# Minibinder design against a Bacillota phosphoesterase

The target was a phosphoesterase from Bacillota.

Target sequence: MKAAVLSDTHDLLREEALSRIRECDAVIHAGDFCARTIMEQIIENKKADAPFYAVRGNNDGMWANELPKYLQFSLGGVRIFAVHDRKDIPVSLGSSQIVIYGHSHKYSAEEKEGRLWLNPGSCGKQRFSLPLTLAVLHMEDGRCWADRIEIQPVKAASANSIVDRSGKRRG

Starting binder: MALELKPGERKAFRLKNDNEVRVVADNSEDEGWIPIEIHFRRGDRYLPVNTSITLEEFARLSRSSDSARAVSAPKRFRFRLRR

In silico complex, binder last:
């Protein structure tokens, strides 16, 4: 089983992220969509039966008020804790084996105290010195690992991906 | 008055913004978390996002029974992969 893990999209879903969303068995978003249209694009592009888990980020608008600040769930036989900002983690992570967070826009995948700590980075609008990234989380036979996916911003095709155009747009 | 559910029905709570909370299970096997779907209203449709609420939040919603209703879960789109 594999999940597309993304965060900090900040009003832009690039085709490289959409391709992974279509491919994976689940989607996890660690907050800062920021537009509601990002949530809608994820739902429209994921596999129909793929679960979509999300938390609210600090830059999300009132449309996202029903999303929790943090979330605990099971996926692929693994307990996952998701939160946008690590500072919002409660006193205990419980039985969580994976901690997914965002906010810093910096990709990180590290094992700490028996847990995988994963920040998928930012996959939307390019920040000054940071690469554009997302993760593919693999969960199989009691094992989990993350593949780092780097997006090349020059090929974003942003003009070709404008949603409000009436033409028949591809991916 | 307690809401009675038919087979295949799920409890749903309508929010002021017309979004809905739909309960997937009212069992706290997930360490005191109740799995739910947030259904974001888009015209005549709902767009589901998976999440959960605490037992405390669920109790508060349950006490507001006037906002609760029964909804049918579509077999394909609302079936959870992990049961």
């Amino acid at each position: 089983m594999k999940a597309a893990v993304l965060s900090d999209t900040h009003d832009l879903l690039r085709e490289e992220a959409l391709s992974r969303i279509r491919e994976c068995d689940a989607v996890i978003h660690a907050g800062d969509f920021c537009a509601r249209t990002i949530m809608e694009q994820i739902i429209e592009n994921k596999k129909a039966d793929a679960p979509f888990y999300a938390v609210r980020g600090n830059n999300d608008g009132m449309w996202a008020n029903e999303l929790p600040k943090y979330l605990q769930f099971s996926l692929g036989g693994v307990r996952i804790f998701a939160v946008h900002d690590r500072k919002d983690i409660p006193v205990s992570l419980g039985s969580s084996q994976i901690v997914i967070y965002g906010h810093s826009h910096k990709y990180s995948a590290e094992e700490k105290e028996g847990r995988l700590w994963l920040n998928p980075g930012s996959c939307g609008k390019q920040r000054f010195s940071l690469p554009l990234t997302l993760a593919v989380l693999h969960m199989e036979d009691g094992r989990c690992w993350a593949d780092r996916i780097e997006i090349q911003p020059v090929k974003a095709a942003s003009a070709n991906s404008i949603v409000d155009r009436s033409g028949k747009r591809r991916g | 008055m307690a809401l009675e559910l038919k087979p295949g029905e799920r409890k749903a709570f309508r929010l002021k913004n017309d979004n809905e909370v739909r309960v997937v299970a009212d069992n706290s096997e997930d360490e005191g978390w109740i799995p739910i779907e947030i259904h974001f209203r888009r015209g005549d449709r709902y767009l589901p996002v998976n999440t959960s609420i605490t037992l405390e939040e669920f109790a508060r919603l349950s006490r507001s029974s006037d906002s609760a209703r029964a909804v049918s879960a579509p077999k394909r789109f609302r079936f959870r992969l992990r049961r």

All structures and binding changes were computed predictions, not measurements.

## Round 1

The starting binder served as the template, the running best. Its Asn17, hydrogen-bonded to target Glu66, was mutated to Val, and Arg41, whose backbone bonded to target Arg36, to His. Predicted affinity fell, and the template stayed. No reliable pose emerged, though valine's inability to form a side-chain hydrogen bond may have mattered.

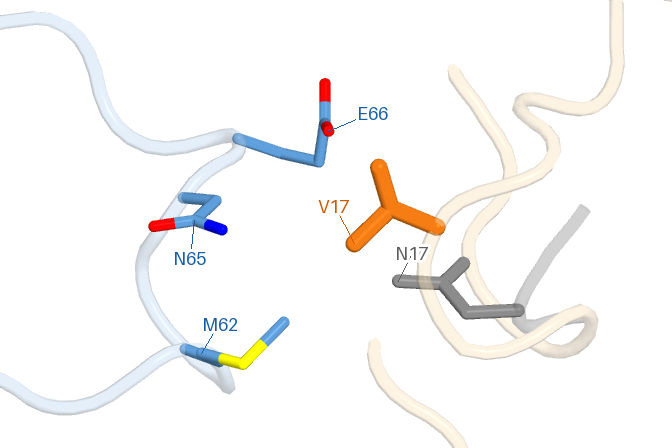
Asn17 to Val near target Glu66, with the old side chain gray, the new one orange and target residues blue. These views use one predicted model apiece and draw its polar contacts as dashes; the description keeps to bonds found in a majority of the models.

## Round 2

The binder mutations were Arg41 to Lys, Arg42 to Pro and Arg82 to Trp. Arg41 bonded to target Arg36, strand residue Arg42 formed salt bridges with target Glu40 and Glu44, and Arg82 had no lasting contact. The variant scored below the template, its placement uncertain. Proline removes the charge and suits strands poorly, both plausible costs.

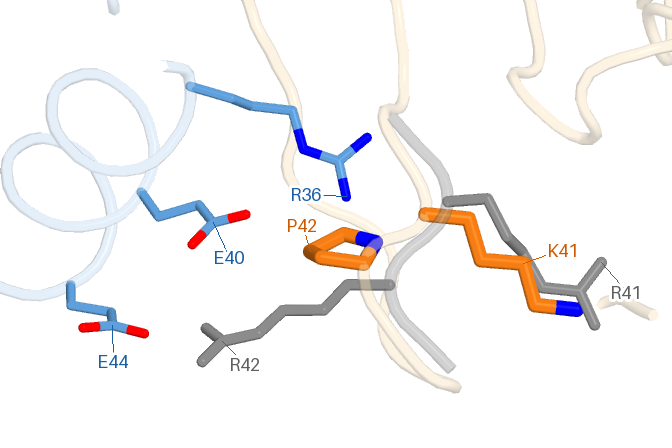
Arg42 to Pro and Arg41 to Lys beside target Arg36, Glu40 and Glu44.

## Round 3

Binder Val49 went to Met, Asn50 to Trp and the noncontacting Arg82 to Ser. Val49 rested against target Met39 and Phe52. Neighboring Asn50 lay along target Pro51, Phe52 and Tyr53, bonding to Phe52's backbone through both backbone and side chain. Predicted affinity fell sharply. No pose was dependable, but larger residues may have crowded the paired strands.

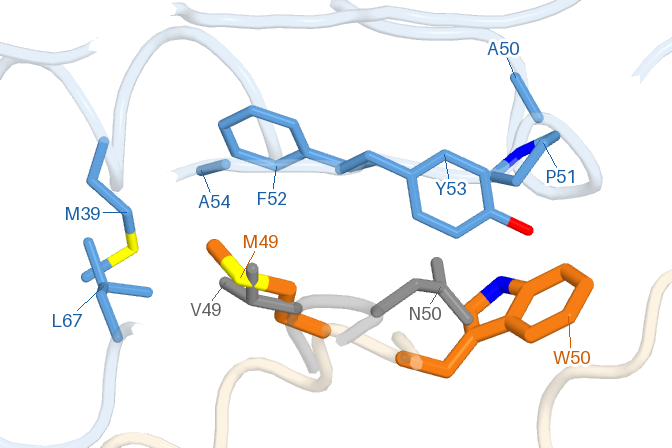
Asn50 to Trp and Val49 to Met near target Met39 and Pro51 through Ala54.

## Round 4

This round changed binder Glu31 to His, Asn50 to Glu and Thr51 to Val. Glu31 hydrogen-bonded to target Gln72 and Ser95, Asn50 held target Phe52's backbone, and Thr51 touched target Pro68. The result scored far below the template. Its binding mode was unresolved; one possible cost was losing the asparagine amide, a hydrogen-bond donor.

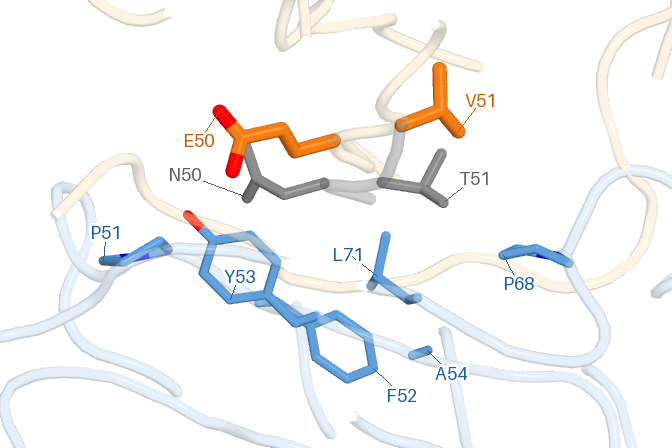
Asn50 to Glu and Thr51 to Val, overlaid on the template's pose, near target Phe52 and Pro68.

## Round 5

Binder Phe40 became Leu, Arg41 became Leu and Arg42 became Gln. Phe40 nestled among target Arg36, Met39, Trp63 and Leu67, while the arginines engaged target Arg36, Glu40 and Glu44. A large fall in predicted affinity followed, with no trustworthy pose. Losing an aromatic ring and a complementary charge could both have contributed.

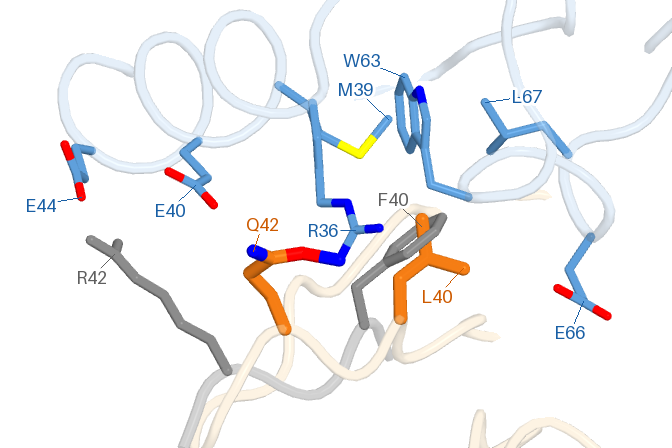
Phe40 to Leu and Arg42 to Gln near target Met39, Glu40, Glu44 and Trp63.

## Round 6

The binder took Phe40 to His, Val49 to Ile and Arg82 to Gln. Phe40 and Val49 both touched target Met39 in a largely hydrophobic patch, while Arg82 made no steady contact. This combination scored far below the template and could not be placed reliably. Polar histidine may have suited the patch poorly, though the mutations were not separated.

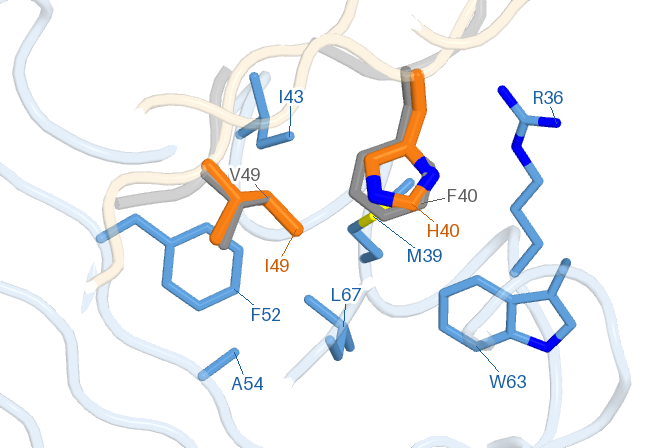
Phe40 to His and Val49 to Ile near target Met39, Phe52, Trp63 and Leu67.

## Round 7

Three binder loop residues changed: Asp30 to Glu, Phe77 to Ile and Arg82 to Asn. Asp30 formed a salt bridge with target Arg79, Phe77 grazed target Ala48, and Arg82 had no regular partner. Predicted affinity fell.

Glu30 bonded to target Ser95, binder Glu29 took over Arg79, and binder Ile38 gained contact with target Leu67. Ile77 and Asn82 made no steady contact. Binder Glu31 lost its bonds to Gln72 and Ser95, so this loop arrangement may have cost more than it gained.

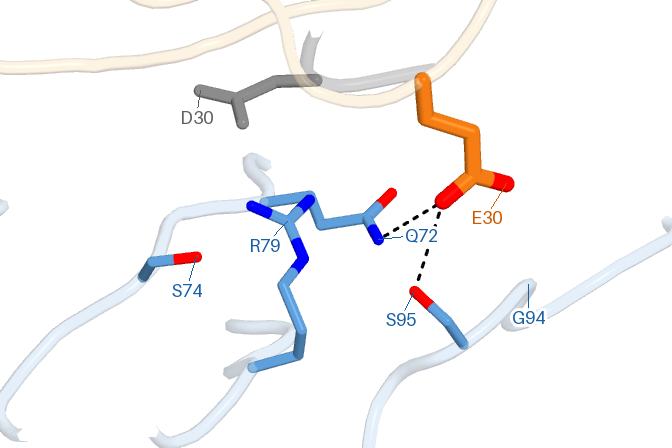
Asp30 to Glu near target Arg79 and Ser95.

## Round 8

Binder Glu31 was mutated to Arg, Arg41 to Asn and Phe77 to His. The old residues had met target Gln72 and Ser95, Arg36, and marginally Ala48, respectively. The design scored below the template. Its pose was uncertain, but a positive charge near target Arg79 could have been repelled.

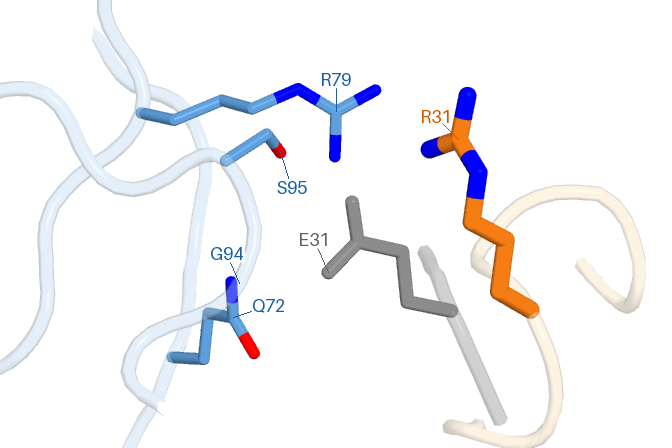
Glu31 to Arg near target Gln72, Arg79 and Ser95.

## Round 9

Binder Lys11, a loop residue without steady contacts, went to Asn, and Asn50, bonded to target Phe52, went to His. Predicted affinity dropped. Asn11 found no partner. His50 kept the backbone pairing and touched target Pro51 and Tyr53, but lost the side-chain bond and packing with Phe52, a likely reason for the decline.

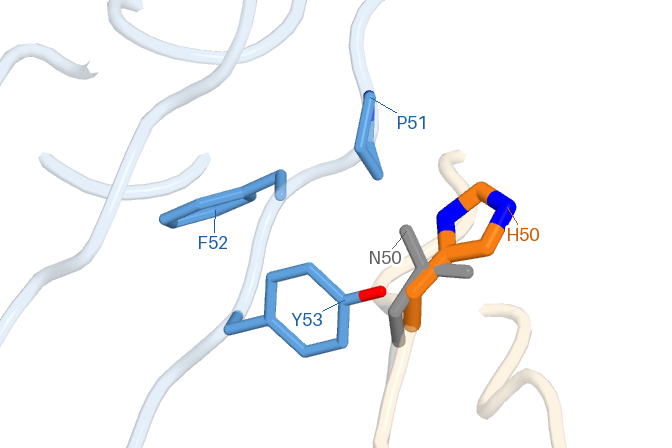
Asn50 to His beside target Pro51, Phe52 and Tyr53.

## Round 10

The binder mutations were Glu20 to Arg, Arg42 to Lys and Thr51 to Ala. Glu20 had no steady contact, Arg42 paired with target Glu40 and Glu44, and Thr51 met target Pro68. Predicted affinity rose, and all three entered the template.

Lys42 kept only the Glu40 salt bridge, Ala51 still touched Pro68, and Arg20 remained unengaged. Binder Glu31 and Ile38 gained packing against target Arg79 and Leu67, respectively. The binder may have seated better, but no single mutation could be credited.

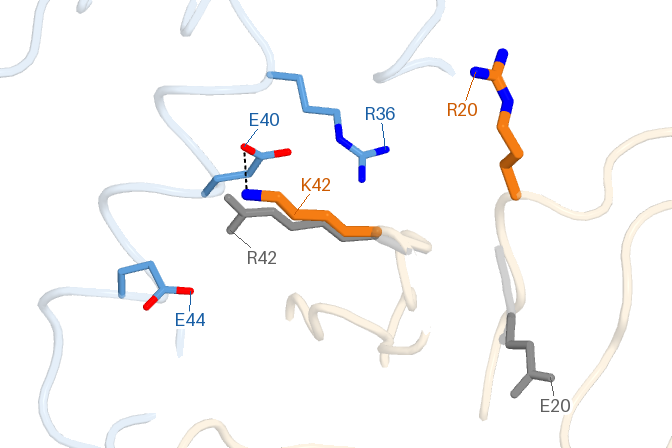
Arg42 to Lys and Glu20 to Arg, with target Arg36, Glu40 and Glu44.

## Round 11

Ala59 to Ile and Leu61 to Arg altered the binder's helix, and Ala73 to Glu a loop. None of the old residues steadily touched the target. The variant scored above the template and replaced it.

Arg61 formed a salt bridge with target Glu66 and a hydrogen bond to its backbone, while binder Trp33 gained contact with target Phe81. Ile59 and Glu73 stayed unengaged. The new charge pair was a plausible explanation, though never tested alone.

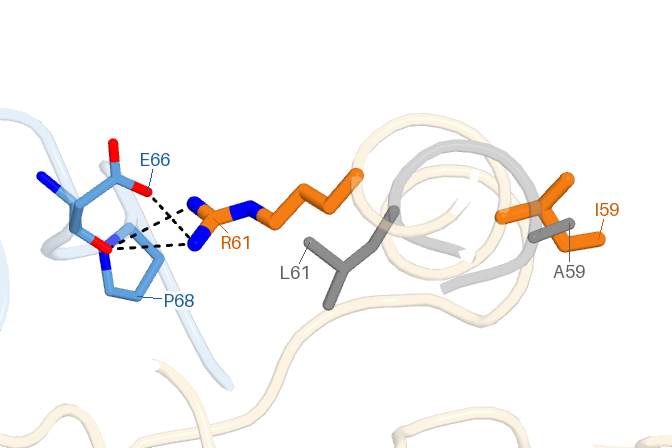
Leu61 to Arg and Ala59 to Ile, with target Glu66 and Pro68.

## Round 12

Binder Phe40 became Met, Asn50 became Tyr and Ser52 became Val. Phe40 contacted target Met39, Trp63 and Leu67; Asn50 now paired with the backbones of target Phe52 and Ala54; Ser52 bonded to target Gln72's backbone. Predicted affinity fell steeply, and no convincing pose remained. Removing the ring and both small polar side chains may have undermined packing and hydrogen bonding together.

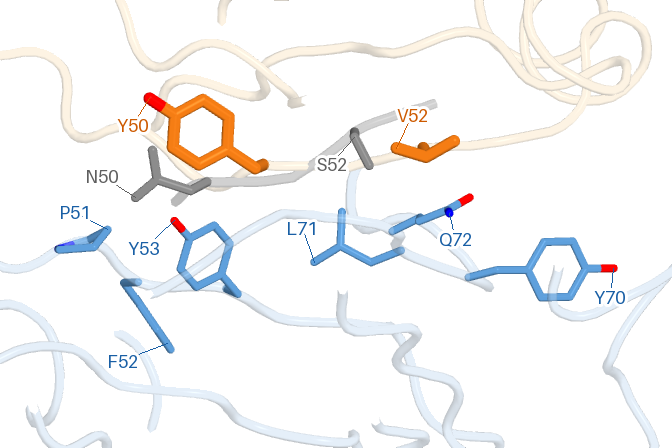
Asn50 to Tyr and Ser52 to Val near target Phe52 and Gln72.

## Round 13

The binder received Asp30 to Ser, Glu31 to Tyr and Leu47 to Asn. Both acids paired with target Arg79, Glu31 also bonded to target Ser95, and Leu47 lay against target Met39, Glu40 and Ile43. The design scored far below the template.

Ser30 lost steady contact, Tyr31 only brushed target Gln72, and Asn47 retained just Met39 and Ile43. Lost salt bridges and a polar group against hydrophobic helix residues probably both hurt.

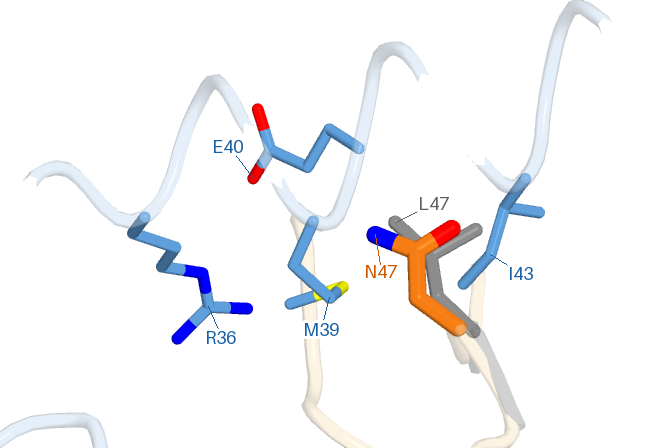
Leu47 to Asn against target Met39, Glu40 and Ile43.

## Round 14

Binder Trp33, which spread across target Tyr70, Leu71, Gln72 and Phe81, went to Gln, and Asn50, paired with target Phe52 and Ala54, went to Phe. Predicted affinity fell a long way.

Gln33 made no lasting contact. Phe50 kept Pro51, Tyr53 and the Phe52 backbone pairing, but lost the Ala54 bond and its side-chain hold on Phe52. Either residue's losses could have driven the fall.

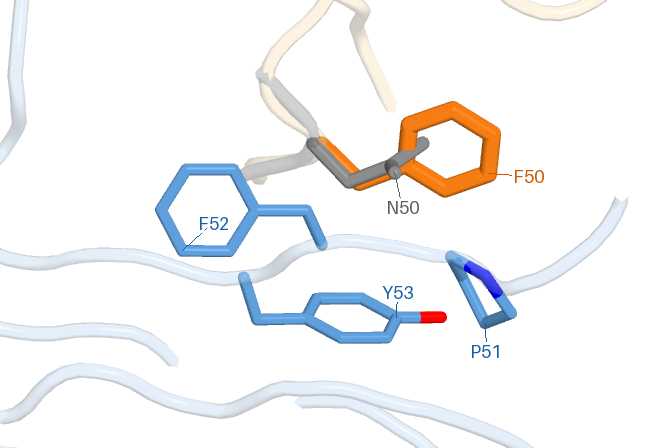
Asn50 to Phe beside target Pro51, Phe52 and Tyr53.

## Round 15

Binder Asp30, salt-bridged to target Arg79, was mutated to Glu, and the noncontacting Asp66 to Arg. The pair scored above the template and was kept.

Glu30 retained the salt bridge, packed against Arg79 and bonded to target Ser74; Arg66 found no partner. Binder Lys16 gained contact with target Glu66, while Arg61 lost its bond to that residue's backbone. Glutamate's reach may have helped, but it also appeared in round 7's decline, so any benefit seemed to depend on context.

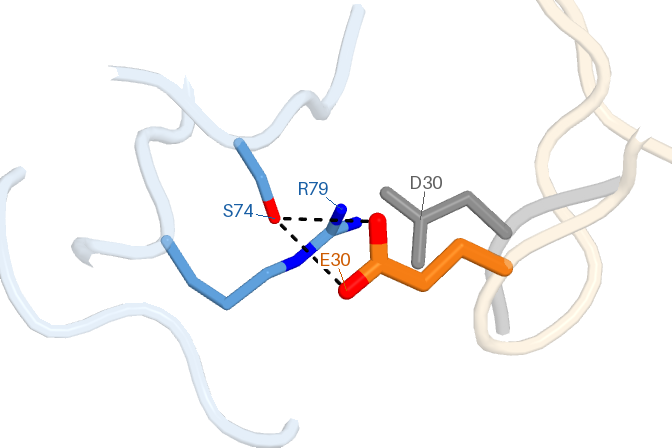
Asp30 to Glu beside target Ser74 and Arg79.

## Best design

The round 15 design, carrying the mutations from rounds 10, 11 and 15, scored far above the start and had a confidently predicted interface.

Final binder: MALELKPGERKAFRLKNDNRVRVVADNSEEEGWIPIEIHFRKGDRYLPVNASITLEEFIRRSRSSRSARAVSEPKRFRFRLRR

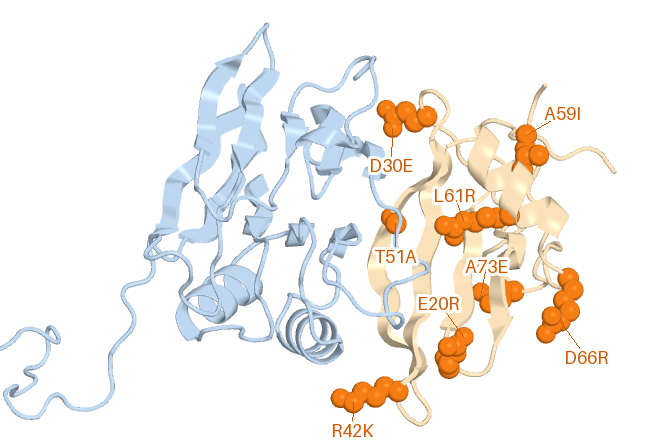
The final complex, with the target pale blue, the binder pale orange and mutated side chains as orange spheres.

## What the target favored

The predictions favored hydrophobic packing by binder Phe40 against target Met39, Trp63 and Leu67, with Ile38, Leu47 and Val49 alongside, and by binder Trp33 against target Tyr70 and Phe81. Small polar side chains, binder Asn50 and Ser52, suited the exposed backbone of target Phe52 and Gln72.

Complementary charges surrounded this core: binder Lys42 faced target Glu40 and Glu44, Lys16 and Arg61 faced target Glu66, and acidic Glu30 and Glu31 met target Arg79 and Ser95.

Every variant replacing binder Asn50, Phe40, Glu31 or Arg41 scored lower, as did those making Trp33 or Leu47 polar or stripping the charge from position 42. Because mutations always came in groups, these were patterns to avoid rather than proven individual effects.